User: How can a helical minibinder grip a patch of strand and loop, where greasy side chains mix with polar groups that must give up water? The target is a Cellvibrio flavin reductase, possibly one domain of it.

Target: MTKHIAIPLKDSYKLFNHGPVSIVTSAYGNQRNIMAASWTMPVDFSPAKVAVVIDKNTYTRELVDASGEFALQFPMRKIAKLTLDVGDISGRDTDKFSRYDIKTFSAVKIAAPLIEDCIGWLECKVIKQGAESMDVIIGEVVTAYADAEQFIDGRWHFSADPQKRSVHYMAGGEFYMTGEVFKTESNYSE

Starting binder: SRVEEIIAGKDLAKMSFDELLALAEEVAKEYFKELTGEAKNAARAAMSKLFDQYNEDHGLDVENNPEEFNEQIEARFALYDRLFDEFDKRLAQ

Predicted complex (target, then binder):
Amino acid sequence: MTKHIAIPLKDSYKLFNHGPVSIVTSAYGNQRNIMAASWTMPVDFSPAKVAVVIDKNTYTRELVDASGEFALQFPMRKIAKLTLDVGDISGRDTDKFSRYDIKTFSAVKIAAPLIEDCIGWLECKVIKQGAESMDVIIGEVVTAYADAEQFIDGRWHFSADPQKRSVHYMAGGEFYMTGEVFKTESNYSE
Amino acid sequence: SRVEEIIAGKDLAKMSFDELLALAEEVAKEYFKELTGEAKNAARAAMSKLFDQYNEDHGLDVENNPEEFNEQIEARFALYDRLFDEFDKRLAQ
């Protein structure tokens, strides 16, 4: 099982700054849902804020609007198929967690469930919604976790096991895995 | 209420973290007498409130400095994992 480590909120943007696909989870009362979302980004780091596009007509949007809460998590290659599947159907009339036997663990600040086999997790509280013509939700990050084996000393050291790497969505069921990291030098003294 | 009675007279500023874990578990189990998603969420909210108040009373800035509080964070995680896994198994029966 993935060992999680807590991340300072000001560093939470580092978890998805490289642009992986995300999974949005939500809950209100006895209801819960899960969907894939490719359009997420950090928007501030102090205090930590994120943007996510959630179509106003989705079941997830109903739960987020009702609860004021959502979680973002960034799936490993291992669950790329699941990531596609939860994006393909509505959870309004079926509990996707039961349908796909999704392994979850409890969040500490919000009701939304967190799912296993991700590299990072953000617990978020809604602070702003976009204009009626845009489905952008702005959330404040209230808790952040990362895979302890891959996030070390404040940066990603992606696994040599390709099944544990994050994935990026292209289109039509096509993903690519996060590639090799390289560094370029600054033109000034550090 | 029974939860209010459990919390009554407790001075969080004078409690150890182990005593806080025990109090949080006692509070959660009171909510868990009802086998519903609402009870689960109420338990989580009540536990979170206790941890937040404890941190405030002890002057701990855990959210901005989690690396300084790894043992506390791991213990809280272990408590949540055990309690909610047990509850979810009961709910599924």
């Amino acid at each position: 099982m993935t060992k999680h480590i807590a991340i300072p909120l000001k560093d939470s943007y580092k978890l998805f700054n490289h642009g992986p696909v995300s999974i949005v989870t939500s809950a209100y009362g006895n209801q819960r849902n899960i969907m894939a979302a490719s359009w997420t980004m950090p928007v501030d780091f102090s205090p930590a804020k994120v943007a996510v596009v959630i179509d106003k007509n989705t079941y997830t949007r109903e739960l987020v609007d009702a609860s004021g809460e959502f979680a973002l998590q960034f799936p490993m290659r291992k669950i790329a198929k699941l990531t596609l599947d939860v994006g393909d159907i509505s959870g309004r009339d079926t509990d996707k967690f039961s349908r796909y036997d999704i392994k979850t663990f409890s969040a500490v600040k919000i009701a939304a469930p967190l799912i296993e086999d991700c590299i990072g997790w953000l617990e978020c509280k809604v602070i702003k919604q976009g204009a009626e013509s845009m489905d952008v939700i702005i959330g404040e990050v209230v808790t952040a976790y990362a895979d302890a084996e891959q996030f070390i000393d404040g940066r990603w050291h992606f696994s040599a096991d390709p099944q544990k790497r994050s994935v990026h969505y292209m289109a039509g069921g096509e993903f690519y895995m996060t590639g090799e990291v390289f560094k370029t030098e600054s033109n000034y003294s550090e | 209420s029974r939860v209010e009675e459990i919390i009554a007279g407790k001075d969080l500023a004078k409690m150890s973290f182990d005593e806080l874990l025990a109090l949080a578990e006692e509070v959660a189990k009171e909510y868990f007498k009802e086998l519903t998603g609402e009870a689960k969420n109420a338990a989580r909210a009540a536990m979170s409130k206790l941890f937040d108040q404890y941190n405030e009373d002890h002057g701990l800035d855990v959210e901005n400095n989690p690396e300084e509080f790894n043992e506390q964070i791991e213990a809280r995680f272990a408590l949540y994992d055990r309690l909610f896994d047990e509850f979810d198994k009961r709910l599924a029966q």

Advisor: It must cover the nonpolar surface while finding partners for the polar groups it buries. All structures and binding outcomes here are computed, not measured. Each variant mutates the binder and is compared with the parent, the best design so far.

User: Is binding impaired by N70Q with D85Q?

Advisor: No, it's predicted to improve. Neither helix 4 position had a steady target contact. Q70 now packs against target I5 and hydrogen-bonds to the A6 backbone, while Q85 grazes target T104. Glutamine's extra methylene plausibly brings its amide within reach of the strand. Both mutations carry forward.

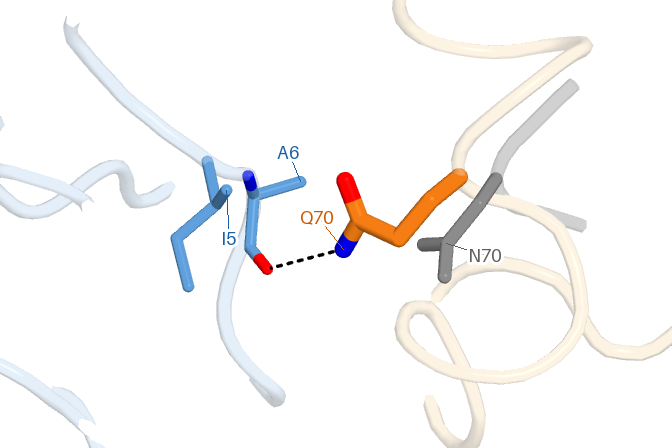
N70Q beside target I5 and A6, with the old side chain gray, the new one orange and target residues blue. Dashes in these pictures mark polar contacts in a single prediction; the discussion ignores those that don't recur across predictions.

User: Characterise the effect of N41H, P66F and F84Y.

Advisor: Strongly unfavourable, as modelled. In the parent, N41 skims target G29 and A111, P66 rests on target A6, I7 and P8, and F84 on target S106. The variant has no reliable pose. Phenylalanine may crowd proline's niche, but any of the three could be responsible.

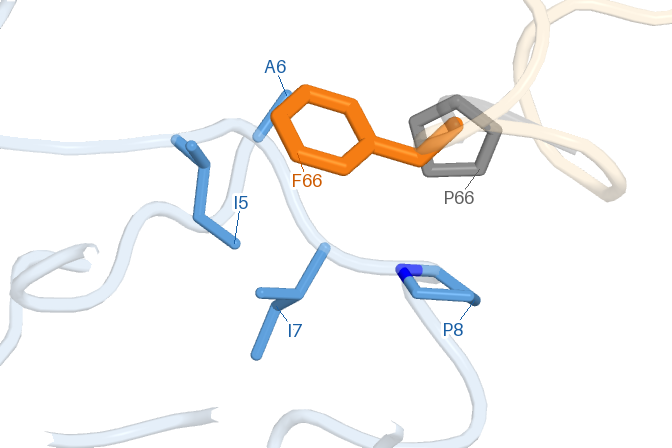
P66F overlaid on the parent's pose, with target I5, A6, I7 and P8.

User: What are N41F and E56K likely to do?

Advisor: Likely diminish binding. In helix 3, F41 packs on target A111, which asparagine only brushed, and position 56 still makes no steady contact. However, Q70 loses target I5 and F84 loses target S106, perhaps outweighing the new packing.

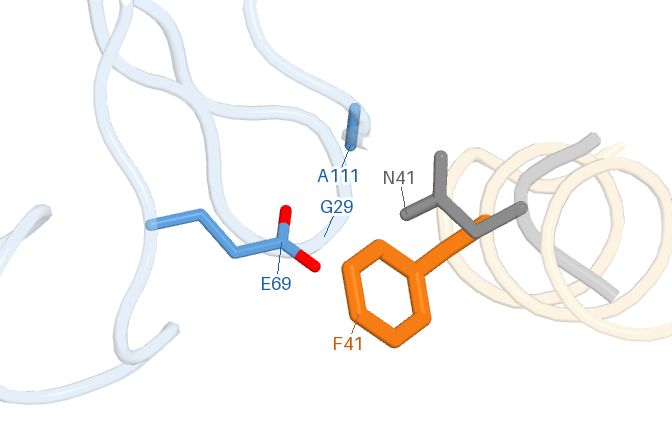
N41F with target G29, E69 and A111.

User: How would you describe the impact of N41Q with Q85D?

Advisor: Negative, most likely. Q41 adds only a glancing touch on target Y28. Restoring aspartate at 85 removes the slight contact with target T104, and F84 slips off target S106. Binder D81 gains contacts, so the reason isn't clear.

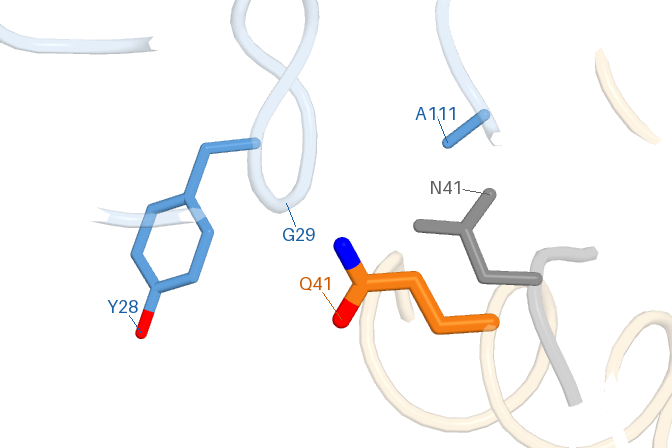
N41Q with target Y28, G29 and A111.

User: Does S48N with E63D favour binding or disfavour it?

Advisor: Favours it, by prediction. The shorter loop residue D63 keeps the salt bridge to target K109 and adds packing on target L9. Binder D81 gains a hydrogen bond to the target S106 backbone. Yet N48 loses serine's bond to the target V108 backbone, and binder D52 loses its K109 bridge. A snugger loop may compensate. Both mutations join the parent.

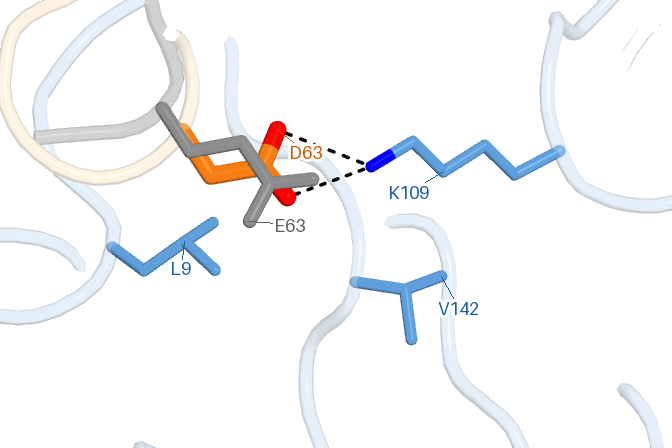
E63D with target L9, K109 and V142.

User: Do Q70H and F84H impair binding?

Advisor: Yes, severely in the prediction. H84 packs on and hydrogen-bonds to target S106, which F84 had only grazed in this parent. But H70 loses the bond to the target A6 backbone, possibly because a rigid ring cannot reach as glutamine does.

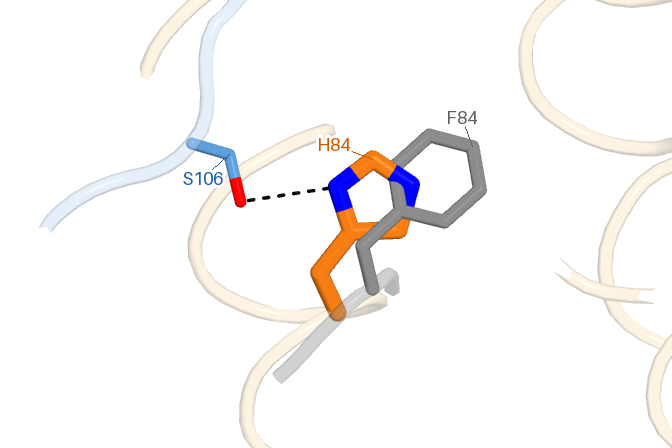
F84H with target S106.

User: Characterise the effect of P66N with I73L.

Advisor: Very unfavourable, computationally. N66 abandons proline's packing on target A6, I7 and P8, and L73 trades target A6 for Y145. That N-terminal stretch loses much of its nonpolar cover, a plausible cause.

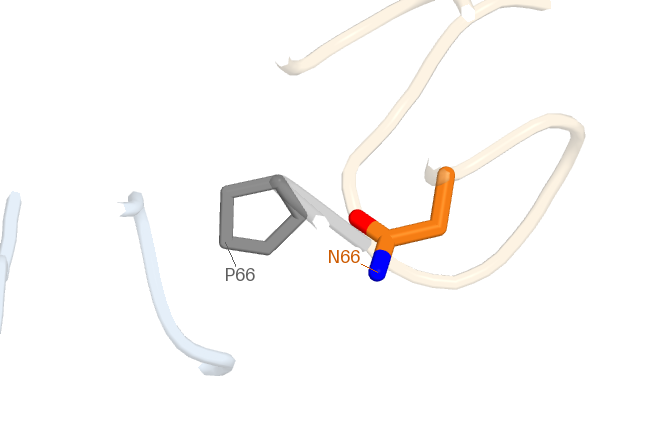
P66N, with the old binder overlaid on the new pose and no target residue close enough to draw.

User: What would N64V, D81I and F84Q likely do?

Advisor: Likely diminish binding sharply. Loop residue N64 only brushed target P8, and F84 target S106, but D81 bonded to the S106 backbone, which an isoleucine side chain cannot do. With no dependable pose, that explanation is tentative.

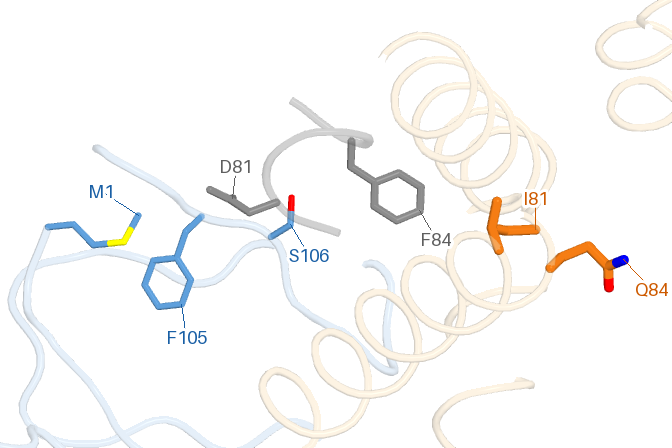
D81I and F84Q overlaid on the parent's pose, with target M1, F105 and S106.

User: How would you describe the impact of N41F with I73F?

Advisor: Negative, most likely. F73 keeps isoleucine's contact with target A6 and adds Y145, while F41, like asparagine, remains peripheral near target A111. The contacts don't explain the decline.

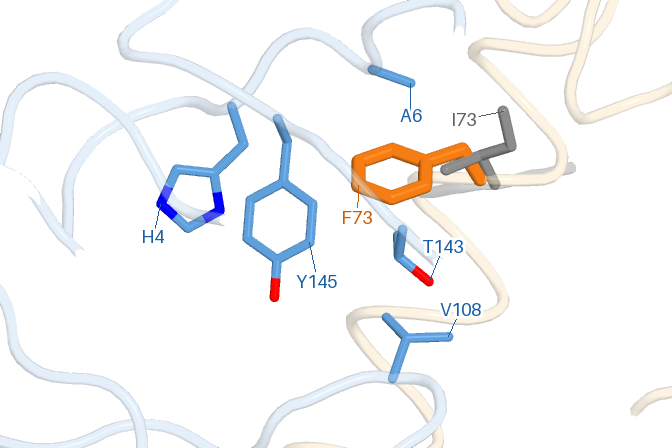
I73F with target H4, A6, V108, T143 and Y145.

User: Does F77I with L91A favour binding or disfavour it?

Advisor: The prediction disfavours it. Helix 4's F77 lay against target M1, H4 and F105, whereas I77 packs only on target Y145. A91 loses a faint touch on target N30. A broad ring probably spans this patch better than a branched chain.

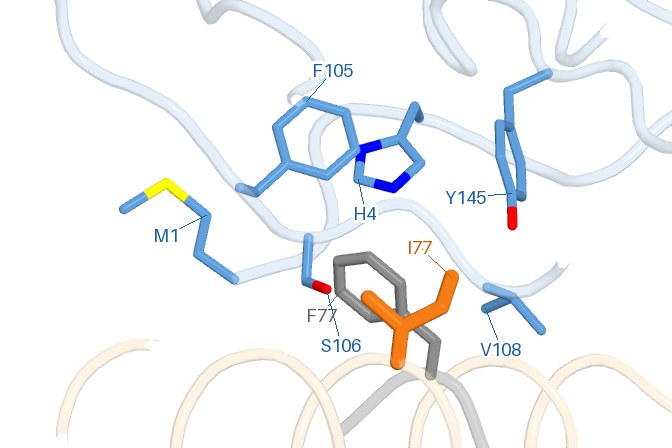
F77I with target M1, H4, F105, S106, V108 and Y145.

User: Is binding impaired by D63P with D81R?

Advisor: Yes, a large loss is predicted, and no convincing pose emerges. D63 paired with target K109 and packed on L9, while D81 bonded to the target S106 backbone. Proline is uncharged and constrains the loop, and arginine cannot replace a hydrogen-bond acceptor. Either could matter.

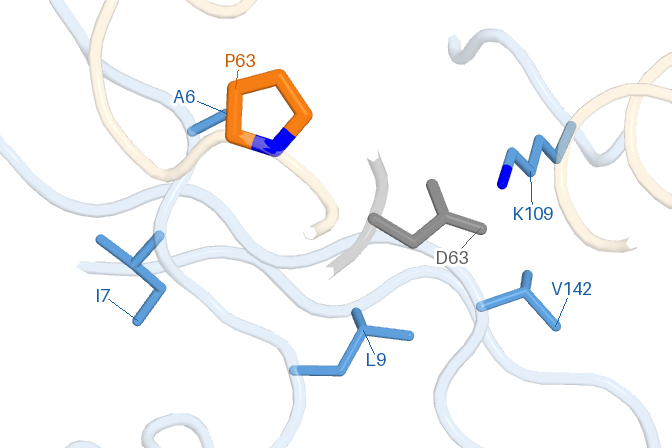
D63P overlaid on the parent's pose, with target A6, I7, L9, K109 and V142.

User: Characterise the effect of R44M with D63M.

Advisor: Strongly unfavourable, as computed. Helix 3's R44 hydrogen-bonded to the backbone of target A107 and I110, which M44 merely skims. M63 packs on target L9 and T143 but cannot pair with K109, although binder D52 regains that bridge. Nonpolar bulk seems a poor substitute for these polar links.

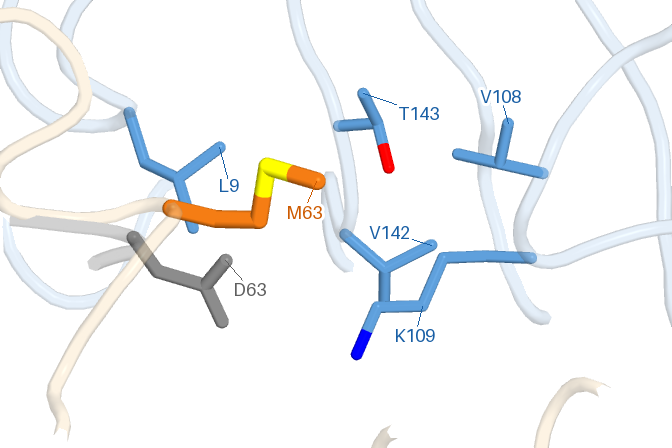
D63M with target L9, V108, K109, V142 and T143.

User: What are R76F and F77V likely to do?

Advisor: Likely weaken binding greatly. R76 lay against target V108, and F77 against target M1, H4 and F105. The variant has no trustworthy pose. Valine may leave the patch underfilled, as isoleucine seemed to, though R76F could also contribute.

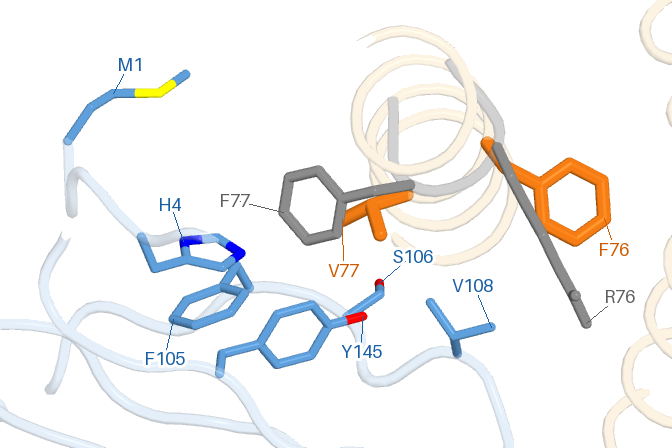
F77V and R76F with target M1, H4, F105, S106, V108 and Y145.

User: How would you describe the impact of R44A, E67D and D81T?

Advisor: Very negative, most likely, with placement left uncertain. Alanine cannot make R44's bonds to target A107 and I110, and threonine may not reproduce D81's bond to target S106. E67 had only grazed target P8, so I suspect the other two more.

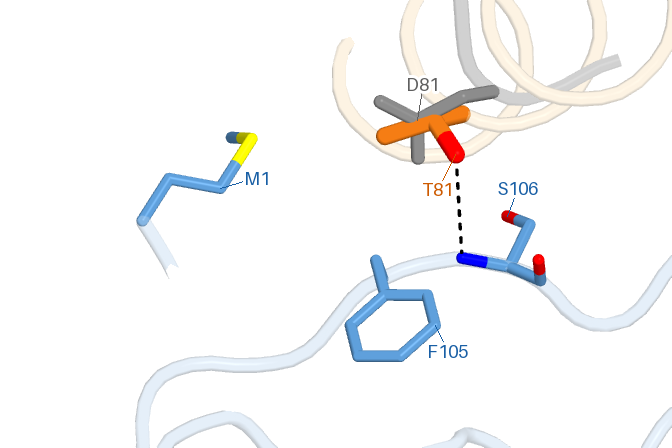
D81T with target M1, F105 and S106.

User: Do G37Q, N41E and N55Y favour binding or disfavour it?

Advisor: Favour it, in the model. In helix 3, Q37 packs on target G29 and N30, replacing glycine's backbone bond to N30. E41 still just skims target A111, and position 55 remains without steady contact. Binder Q70 and F84 also gain packing. Glutamine adds surface and suits a helix better than glycine, though its share isn't isolated. All three carry forward.

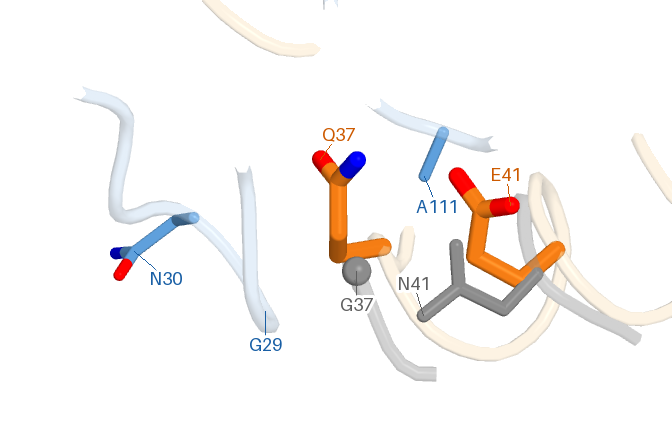
G37Q and N41E with target G29, N30 and A111.

User: Is binding impaired by D63G, Q70R and Q85S?

Advisor: Yes, it's predicted to fall steeply, with no credible pose. In the parent, D63 engages target L9 and K109, Q70 engages target I5 and A6, and Q85 now bonds to the target T104 backbone. Glycine removes the carboxylate, arginine replaces an amide with a longer cation, and serine may fall short.

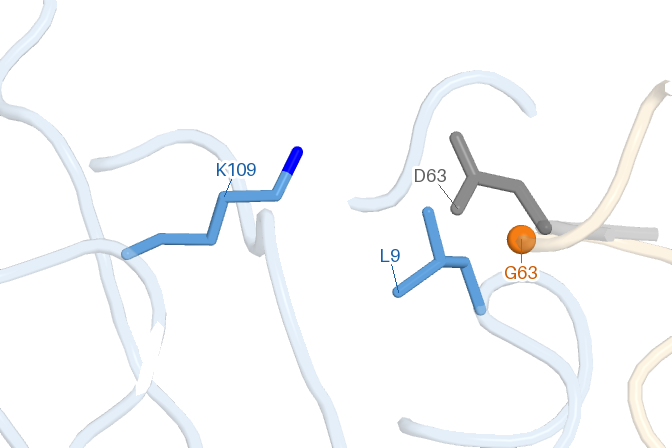
D63G with target L9 and K109.

User: Which design is best overall?

Advisor: The one combining G37Q, N41E, S48N, N55Y, E63D, N70Q and D85Q. It is predicted to bind far better than the start, with a confidently modelled interface.

Final binder: SRVEEIIAGKDLAKMSFDELLALAEEVAKEYFKELTQEAKEAARAAMNKLFDQYYEDHGLDVDNNPEEFQEQIEARFALYDRLFQEFDKRLAQ

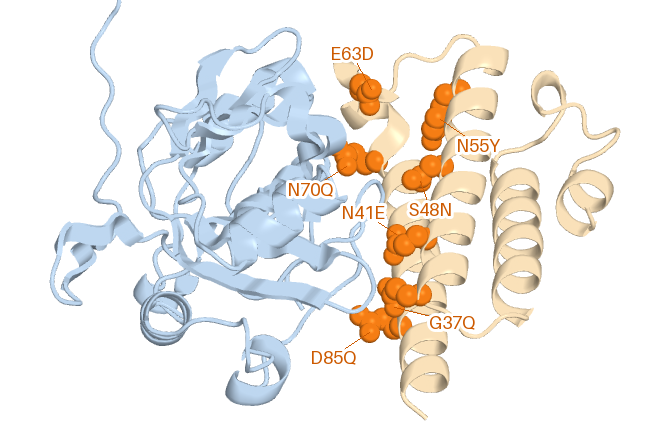
The final complex, target pale blue and binder pale orange, with side chains that differ from the start as orange spheres.

User: What does this target want from a binder?

Advisor: The predictions favour polar side chains that reach its exposed backbone: binder R44 to target A107 and I110, N48 to V108, Q70 to A6, D81 to S106 and Q85 to T104. They also favour a short acid at binder 63, beside target L9 and K109.

For packing, they favour compact P66 and I73 over target A6, aromatic F77 against target H4 and F105, and Q37 on target G29 and N30. Binder R76 and Y80 cover target V108, and F84 covers target S106.

Mutations always came in groups, so individual preferences are inferences. Still, the predictions argue against removing the charges at binder 44, 63 or 81, replacing P66 or Q70, shrinking F77, or adding rings at 41 or 73 just to gain contact.